User: The target is an anti-sigma factor antagonist from Amycolatopsis: MIEGPPARVNFALELTSTGAATVLKAIGEIDASVSGELRDRLAAAIEAGAPVLADLSEVTFCDSTGLTALIHAHRAAVAAGTRFVLVTKQRAVLRPISLLGLAEILEIHPDVEAARTALG

The starting antibody Fv, with heavy (HC) and light (LC) chains each numbered sequentially: VH: QVQLVQSGAEVKKPGSSVKVSCKASGGSFGEYYISWVRQAPGQGLEWMGGILPLVDRKNYAQKFQGRVTITADESTSTAYMELSSLRSEDTAVYYCARQPLLPSYDDEDNDVWGQGTLVTVSS VL: AIRMTQSPSSVSASVGDRVTITCRASQGDYELVAWYQQKPGRAPKLLISTLSPHVSGVPSRFSGGGSGRGFTLTISSLQLEDFATYYCQQGSFKNSTFGQGTKVEIK

Folding the sequences together gives this model.
């Protein structure tokens, strides 16, 4: 028997802008059911060429598939010459990044205003 | 399912180097942590280092810093561990392991270990 | 360097016994701890990880506990296939350490 796809009741993804940057805001829990969409949306934003801000400030859970999506976005941004930054204070995101040694690779800011300042 | 197949056993002289390969088949490679762990005869497990191939991020245990080099080739799904300036106490079985980054809801996110490669260092 | 000390070094037990193995870090407060089983001539096998709450194929008699610097692996009712050596591991990609091992032997 094939189980149906996981419900997405606790996840939302919003696209906006701030200055010259594209903002992709994720809300809720990032797992395998949504991480493909997140990766695709980040890749499209990065390909468009403007700086990209992944606003994870309202993300309360992020598994391996979510982190993998962020790593792919970083790799794509480096290849495209595009700035890619994260916004979060959430321990659910920051702690695994620190434990895996990814804090030296992923540029992380505590809020959108700090990220905007860093982007210039 | 993913399998890790390591290169064959080697006999080496003190002062030489050995390079052990670890090829992944049947699954993803670059998005997983590839760790190297050794086990001397009758001894416990000893972590040597690892690599996240997708971003070429590597770390080494302090004990092996300067003697170990870990690399990966995504095009062949193969990781390598090279240990130089070999001594008799480097005689061990060397394992590679593919490890998930974080807890996942996927049942398929278990560790996968290679079969081990015996390296014997003798004069 | 961080040292992980397992207790006991070995235990002699019978089928059906409850076995508890402890692992203590010399310093730090760890959230990433794993337990491995290894049988002679074979690669280790992951049993429990704080990063992988669902380890497929591991019997429910294996459970983990503890926090800070002290961690436990419990086998609630030992079976014949459980006679093996067990290792704890703390660490992340940047820094990882195994305990020295605990051999569980048939009495």
């Amino acid at each position: 028997m094939i189980e149906g796809p996981p419900a997405r009741v606790n996840f939302a993804l919003e696209l906006t802008s701030t200055g010259a940057a594209t903002v992709l805001k994720a809300i809720g829990e990032i797992d395998a059911s949504v991480s493909g969409e997140l990766r695709d949306r980040l890749a499209a934003a990065i390909e468009a060429g403007a700086p990209v801000l992944a606003d994870l400030s309202e993300v309360t859970f992020c598994d391996s598939t979510g982190l993998t999506a962020l790593i792919h976005a970083h790799r794509a941004a480096v290849a495209a010459g595009t700035r890619f930054v994260l916004v979060t204070k959430q321990r659910a995101v920051l702690r695994p990044i620190s434990l895996l040694g990814l804090a030296e690779i992923l540029e992380i800011h505590p809020d959108v205003e700090a990220a905007r300042t860093a982007l210039g | 399912q993913v399998q890790l197949v390591q290169s064959g056993a080697e006999v080496k002289k003190p002062g030489s180097s050995v390079k052990v390969s670890c090829k992944a088949s049947g699954g993803s490679f670059g998005e997983y942590y590839i760790s190297w762990v050794r086990q001397a005869p009758g001894q416990g497990l000893e972590w040597m280092g690892g690599i996240l191939p997708l971003v070429d991020r590597k770390n080494y245990a302090q004990k092996f810093q300067g003697r170990v080099t870990i690399t990966a080739d995504e095009s062949t799904s193969t990781a390598y561990m090279e240990l130089s300036s070999l001594r008799s106490e480097d005689t061990a079985v060397y394992y590679c392991a593919r490890q998930p980054l974080l807890p996942s809801y996927d049942d398929e996110d278990n560790d996968v270990w290679g079969q081990g490669t015996l390296v014997t260092v003798s004069s | 360097a961080i040292r992980m000390t397992q207790s006991p070094s070995s235990v002699s037990a019978s089928v059906g016994d409850r076995v508890t193995i402890t692992c203590r870090a010399s310093q730090g407060d760890y959230e990433l701890v794993a337990w491995y089983q290894q049988k002679p001539g074979r690669a280790p096998k992951l049993l429990i990880s704080t990063l992988s709450p669902h380890v497929s194929g591991v019997p429910s008699r294996f459970s983990g506990g503890g926090s800070g610097r002290g961690f436990t692996l419990t086998i609630s009712s030992l079976q014949l296939e459980d006679f093996a050596t067990y290792y704890c591991q703390q660490g992340s990609f940047k820094n990882s350490t195994f305990g020295q091992g605990t051999k569980v032997e048939i009495k």

Advisor: Every structure and effect on binding here is a computed prediction, not a measurement.

User: Is the HC G30I mutant predicted to bind less well than the starting sequence?

Advisor: No, it is predicted to bind better, and it becomes the parent sequence. The CDR-H1 glycine has no steady contact, while isoleucine just grazes target R75. So light a touch does not clearly explain the gain.

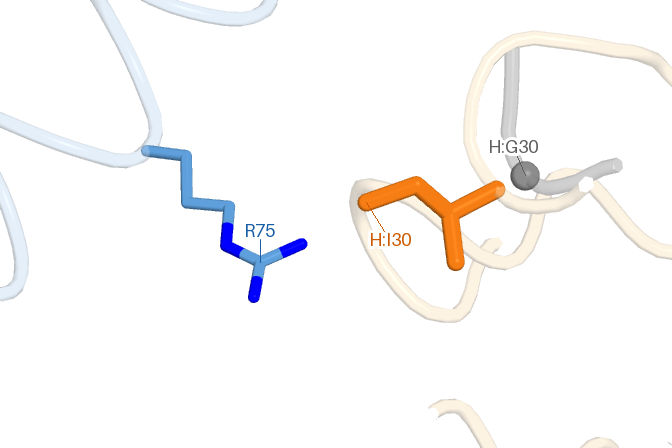
HC G30I near target R75, with the old residue gray, the new one orange and the target blue. In every panel, a dashed line is a polar contact in that particular model; some don't hold up in repeat predictions, and the text doesn't count them.

User: State how HC V55F with LC E31Y alters the interaction.

Advisor: The predicted interaction is greatly diminished, so the parent sequence stays. HC V55 in CDR-H2 rests against target I71 and I105, and LC E31 in CDR-L1 forms a salt bridge with target R95. The mutant cannot be placed reliably, so crowding by phenylalanine and loss of the charge are only possible causes.

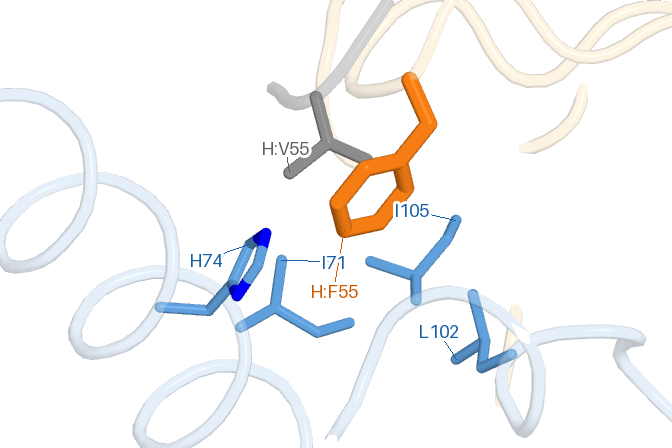
HC V55F with target I71, H74, L102 and I105.

User: What is HC E31D with LC S92L likely to do to binding?

Advisor: Likely diminish it, so neither is kept. In CDR-H1, the shorter aspartate retains glutamate's packing against target T68 and its hydrogen bond to H72, but loses the salt bridge to R39. LC position 92, in CDR-L3, trades a faint touch on target L99 for one on L100. Hydrogen bonds from HC R57 to target G101 and from HC L102 to target S64 also disappear.

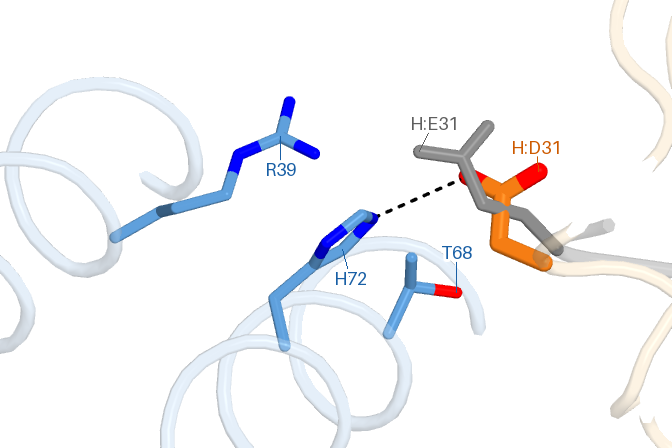
HC E31D with target R39, T68 and H72.

User: I need a binder at least as good as the parent sequence. Does HC L54K with LC L51F clear that bar?

Advisor: No, it is predicted to fall far short. HC L54 in CDR-H2 lies against I71, H72 and R75 on a target helix, whereas LC L51 in CDR-L2 only brushes target R95. Lysine may be unwelcome beside the positive R75, but no trustworthy pose emerges to support that.

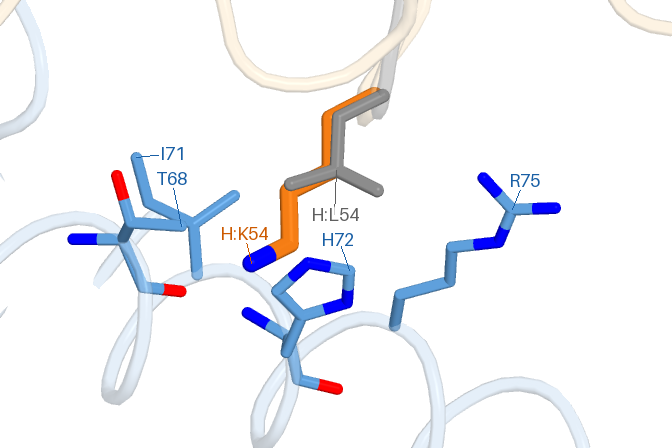
HC L54K overlaid on the parent's pose, with target T68, I71, H72 and R75.

User: Is HC E31A expected to bind less well than the parent sequence?

Advisor: Yes, the prediction is far worse. Alanine still meets target T68 but cannot bond to R39 or H72. HC L101 gains contact with target L100, yet HC V55 and R57 lose packing, and HC L102 loses its backbone hydrogen bond to target S64. The acidic group probably helps steady the wider interface.

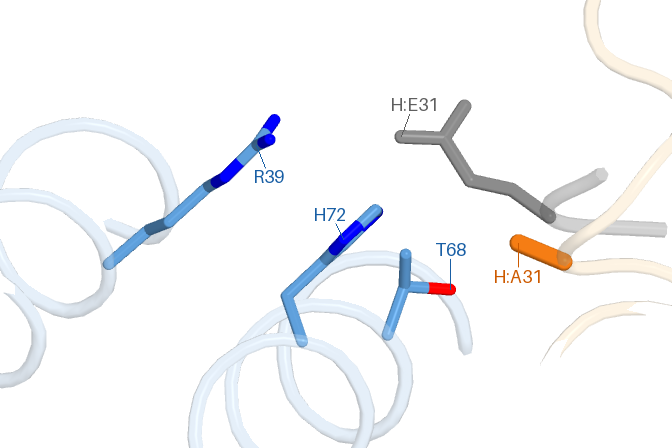
HC E31A with target R39, T68 and H72.

User: How do HC I30V, L54F and L102I, together with LC S92L, alter the interaction?

Advisor: The modelled interaction is sharply diminished. HC I30 and LC S92 make only glancing contacts in the parent sequence, but HC L54 sits on the target helix, and HC L102 in CDR-H3 nestles among target D63, S64, L67, P96 and L100. Reshaping these two well-packed leucines may spoil the fit, though with four mutations and no dependable pose, none can be singled out.

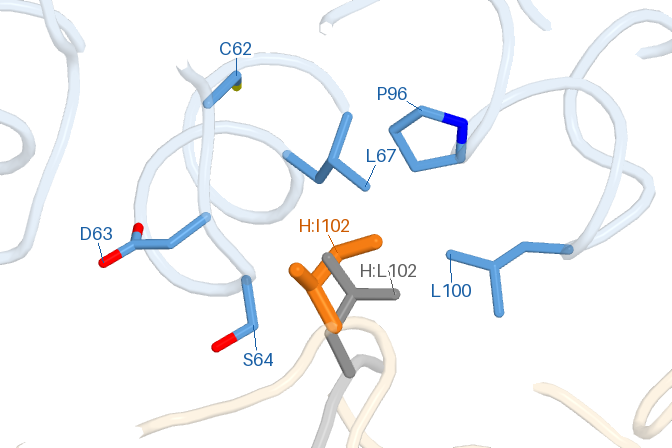
HC L102I with target D63, S64, L67, P96 and L100.

User: What is LC E31W likely to do to binding?

Advisor: Likely weaken it. Tryptophan gives up the salt bridge to target R95 and leans on target L99 instead, while HC L102 loses contact with target L100. The new hydrophobic contact apparently does not repay the lost charge pair.

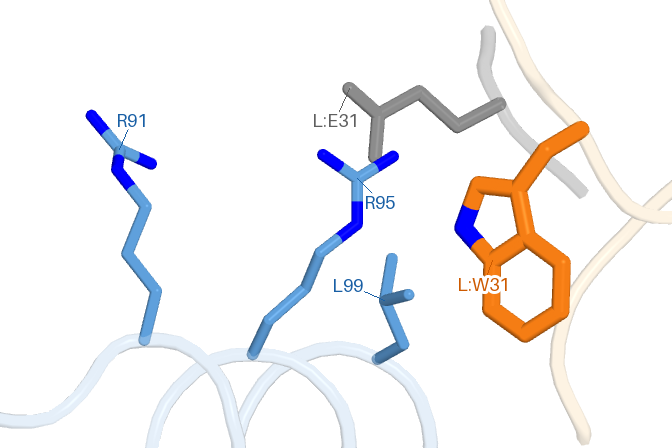
LC E31W with target R91, R95 and L99.

User: Does HC E31D with LC L51A at least match the parent sequence?

Advisor: No, its predicted binding falls short. HC D31 keeps only the contact with target T68, and LC A51 no longer reaches target R95. HC L101 replaces HC L102 against target L100, and HC R57 comes off target I105. The missing bonds to target R39 and H72 may matter, but neither mutation is tested alone.

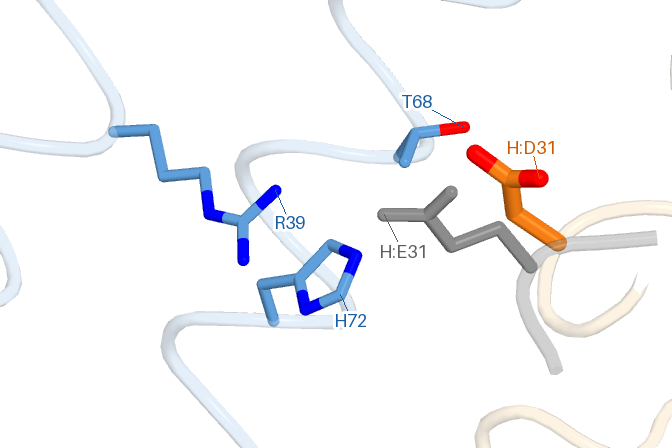
HC E31D beside target R39, T68 and H72.

User: Is HC E31S predicted to bind less well than the parent sequence?

Advisor: Yes, it is expected to bind far less well. Serine touches only target T68, the pose shifts, and HC L102 loses its hydrogen bond to target S64. As with alanine, a short, uncharged side chain seems unable to replace the acid near target R39 and H72.

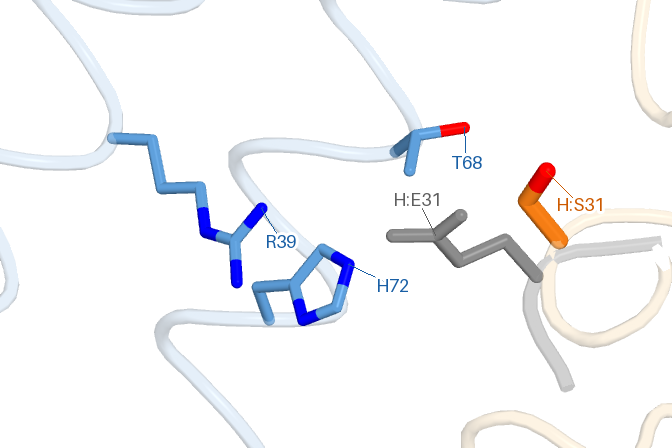
HC E31S with target R39, T68 and H72.

User: State how HC I30Q with HC E31Y alters the interaction.

Advisor: The computed interaction is much weaker. The pair replaces a residue that skims target R75 and the acid that bonds to target R39 and H72. A bulky, neutral tyrosine plausibly suits that site poorly, but the complex is too uncertain to show new contacts.

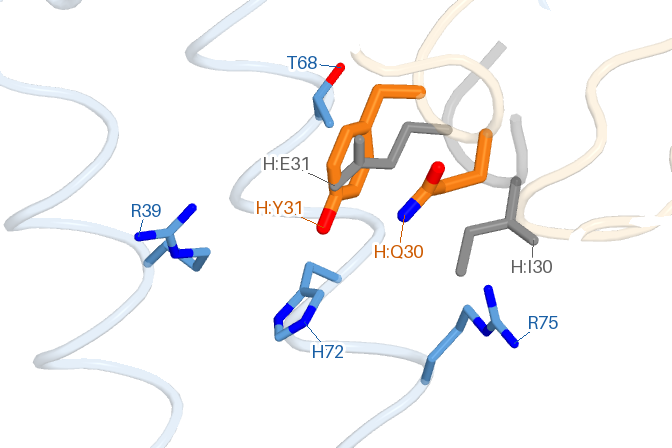
HC E31Y and I30Q with target R39, T68, H72 and R75.

User: What is HC E31Q with LC L51A likely to do?

Advisor: Likely diminish binding severely, and no reliable pose is found. Glutamine has glutamate's length but no charge to pair with target R39. The same LC mutation fares less badly alongside HC E31D, which suggests that the negative charge matters more than reach.

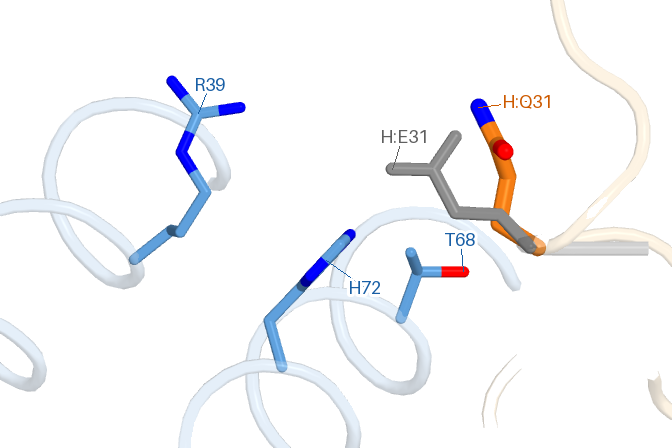
HC E31Q with target R39, T68 and H72.

User: The parent sequence is my minimum. Does HC E31D with LC E31D meet it?

Advisor: No, it is predicted to fall short. LC D31 keeps the salt bridge to target R95, and LC S92 settles against target L99, but HC D31 loses target R39 and H72, retaining only T68. The contacts point toward the HC mutation without isolating it.

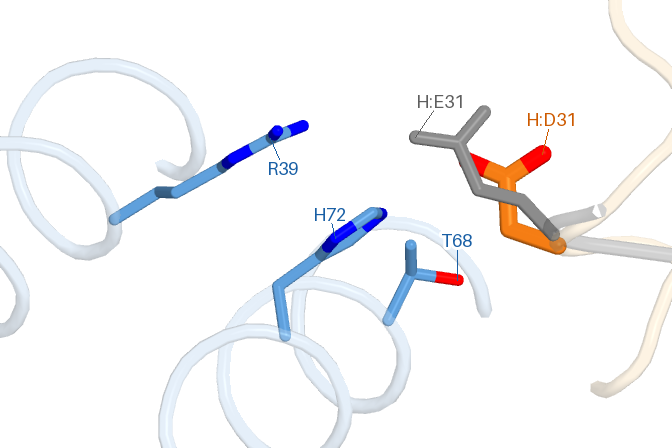
HC E31D near target R39, T68 and H72.

User: Is HC S104D with LC F93P expected to bind less well than the parent sequence?

Advisor: No, it is expected to bind better, and both mutations carry forward. In CDR-H3, serine has no lasting contact, whereas aspartate lies against target S64 and hydrogen bonds to its side chain and backbone. In CDR-L3, proline keeps phenylalanine's contact with target L100. HC R57 leaves target I105, and LC K94 loses its salt bridge to target E104. The new hydrogen bonds may outweigh those losses, though proline could also contribute.

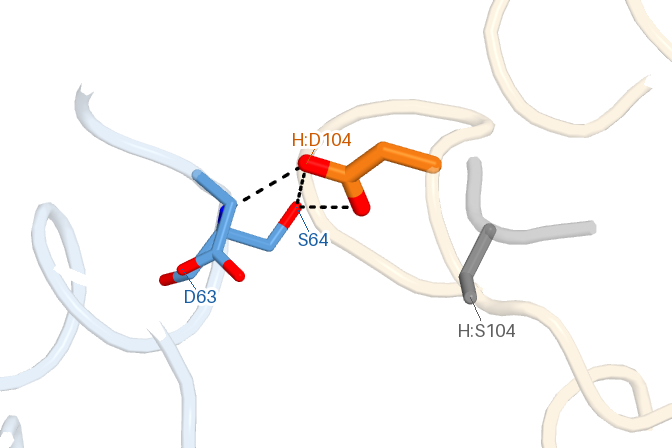
HC S104D with target D63 and S64.

User: State how HC L52I with HC P53V alters the interaction.

Advisor: The predicted interaction is enhanced, making this the parent sequence. HC L52 only brushes target I71, while isoleucine also lightly touches target L100 and L102. Neither residue at HC position 53 makes steady contact. Replacing proline might let CDR-H2 settle better on this hydrophobic patch, but such faint contacts leave the cause open.

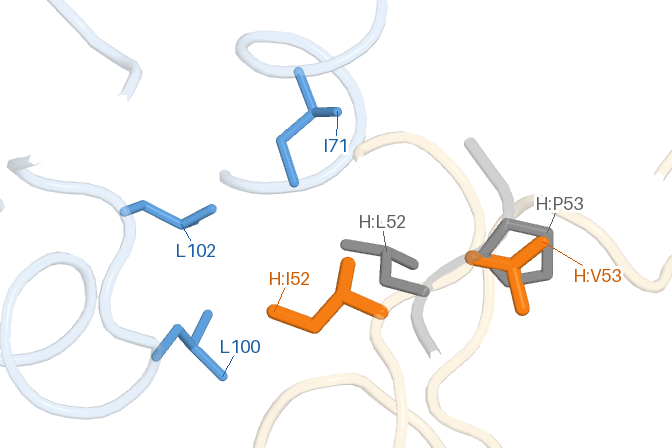
HC L52I and P53V with target I71, L100 and L102.

User: What are HC F29L, E31D, R57I and D111Y together likely to do to binding?

Advisor: Likely enhance it, so all four are kept. In CDR-H2, HC R57I exchanges a hydrogen bond to target G101 and a salt bridge to E104 for hydrophobic packing against I105. HC D31 holds target T68 and H72 but loses R39, so that salt bridge appears dispensable here. HC positions 29 in CDR-H1 and 111 in CDR-H3 have no steady contact before or after.

Elsewhere, HC Y105 gains packing against target S64 and T65, HC L102 loses target L67, and HC D104 no longer sits close to the like-charged target D63. Added packing and less repulsion may explain the gain, but the credit belongs to the whole set.

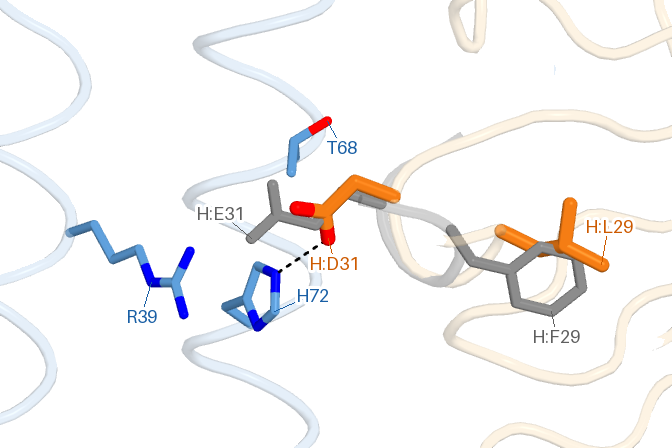
HC E31D and F29L with target R39, T68 and H72.

User: Which design is best overall?

Advisor: That last mutant, which is predicted to bind far better than the start and has a confidently modelled interface. It carries HC F29L, G30I, E31D, L52I, P53V, R57I, S104D and D111Y, plus LC F93P.

Its sequence: VH: QVQLVQSGAEVKKPGSSVKVSCKASGGSLIDYYISWVRQAPGQGLEWMGGIIVLVDIKNYAQKFQGRVTITADESTSTAYMELSSLRSEDTAVYYCARQPLLPDYDDEDNYVWGQGTLVTVSS VL: AIRMTQSPSSVSASVGDRVTITCRASQGDYELVAWYQQKPGRAPKLLISTLSPHVSGVPSRFSGGGSGRGFTLTISSLQLEDFATYYCQQGSPKNSTFGQGTKVEIK

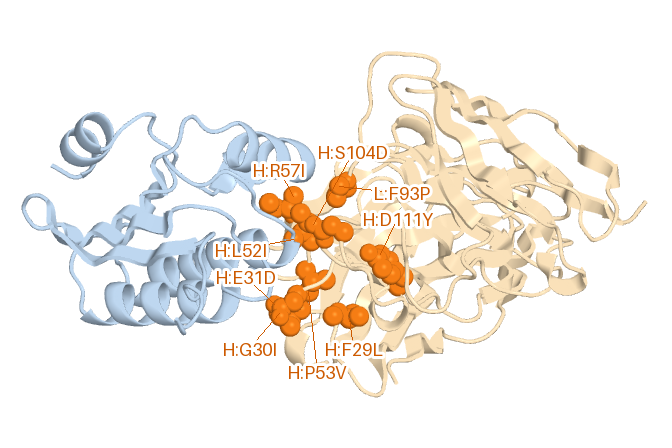
The final complex, with the target pale blue, the binder pale orange and the side chains that differ from the start as orange spheres.

User: What does this target want from a binder?

Advisor: The predictions favor aliphatic side chains against its helices: HC L54, V55 and I57 across target I71, H72 and I105, and HC I52, L101 and L102 with LC P93 around target L100.

They also favor acids around that core. HC position 31 faces target H72, with aspartate present in an improved mutant only alongside HC F29L, R57I and D111Y. HC D104 bonds to target S64, as does the HC L102 backbone, with the HC Y105 ring packed beside them. LC E31 pairs with target R95, and framework HC E74 with target R75.

The clearest things to avoid are small neutral residues at HC position 31 and tryptophan at LC position 31. Lysine or phenylalanine at HC position 54, phenylalanine at HC position 55 and isoleucine at HC position 102 also look unfavorable, though that evidence comes only from combined mutations.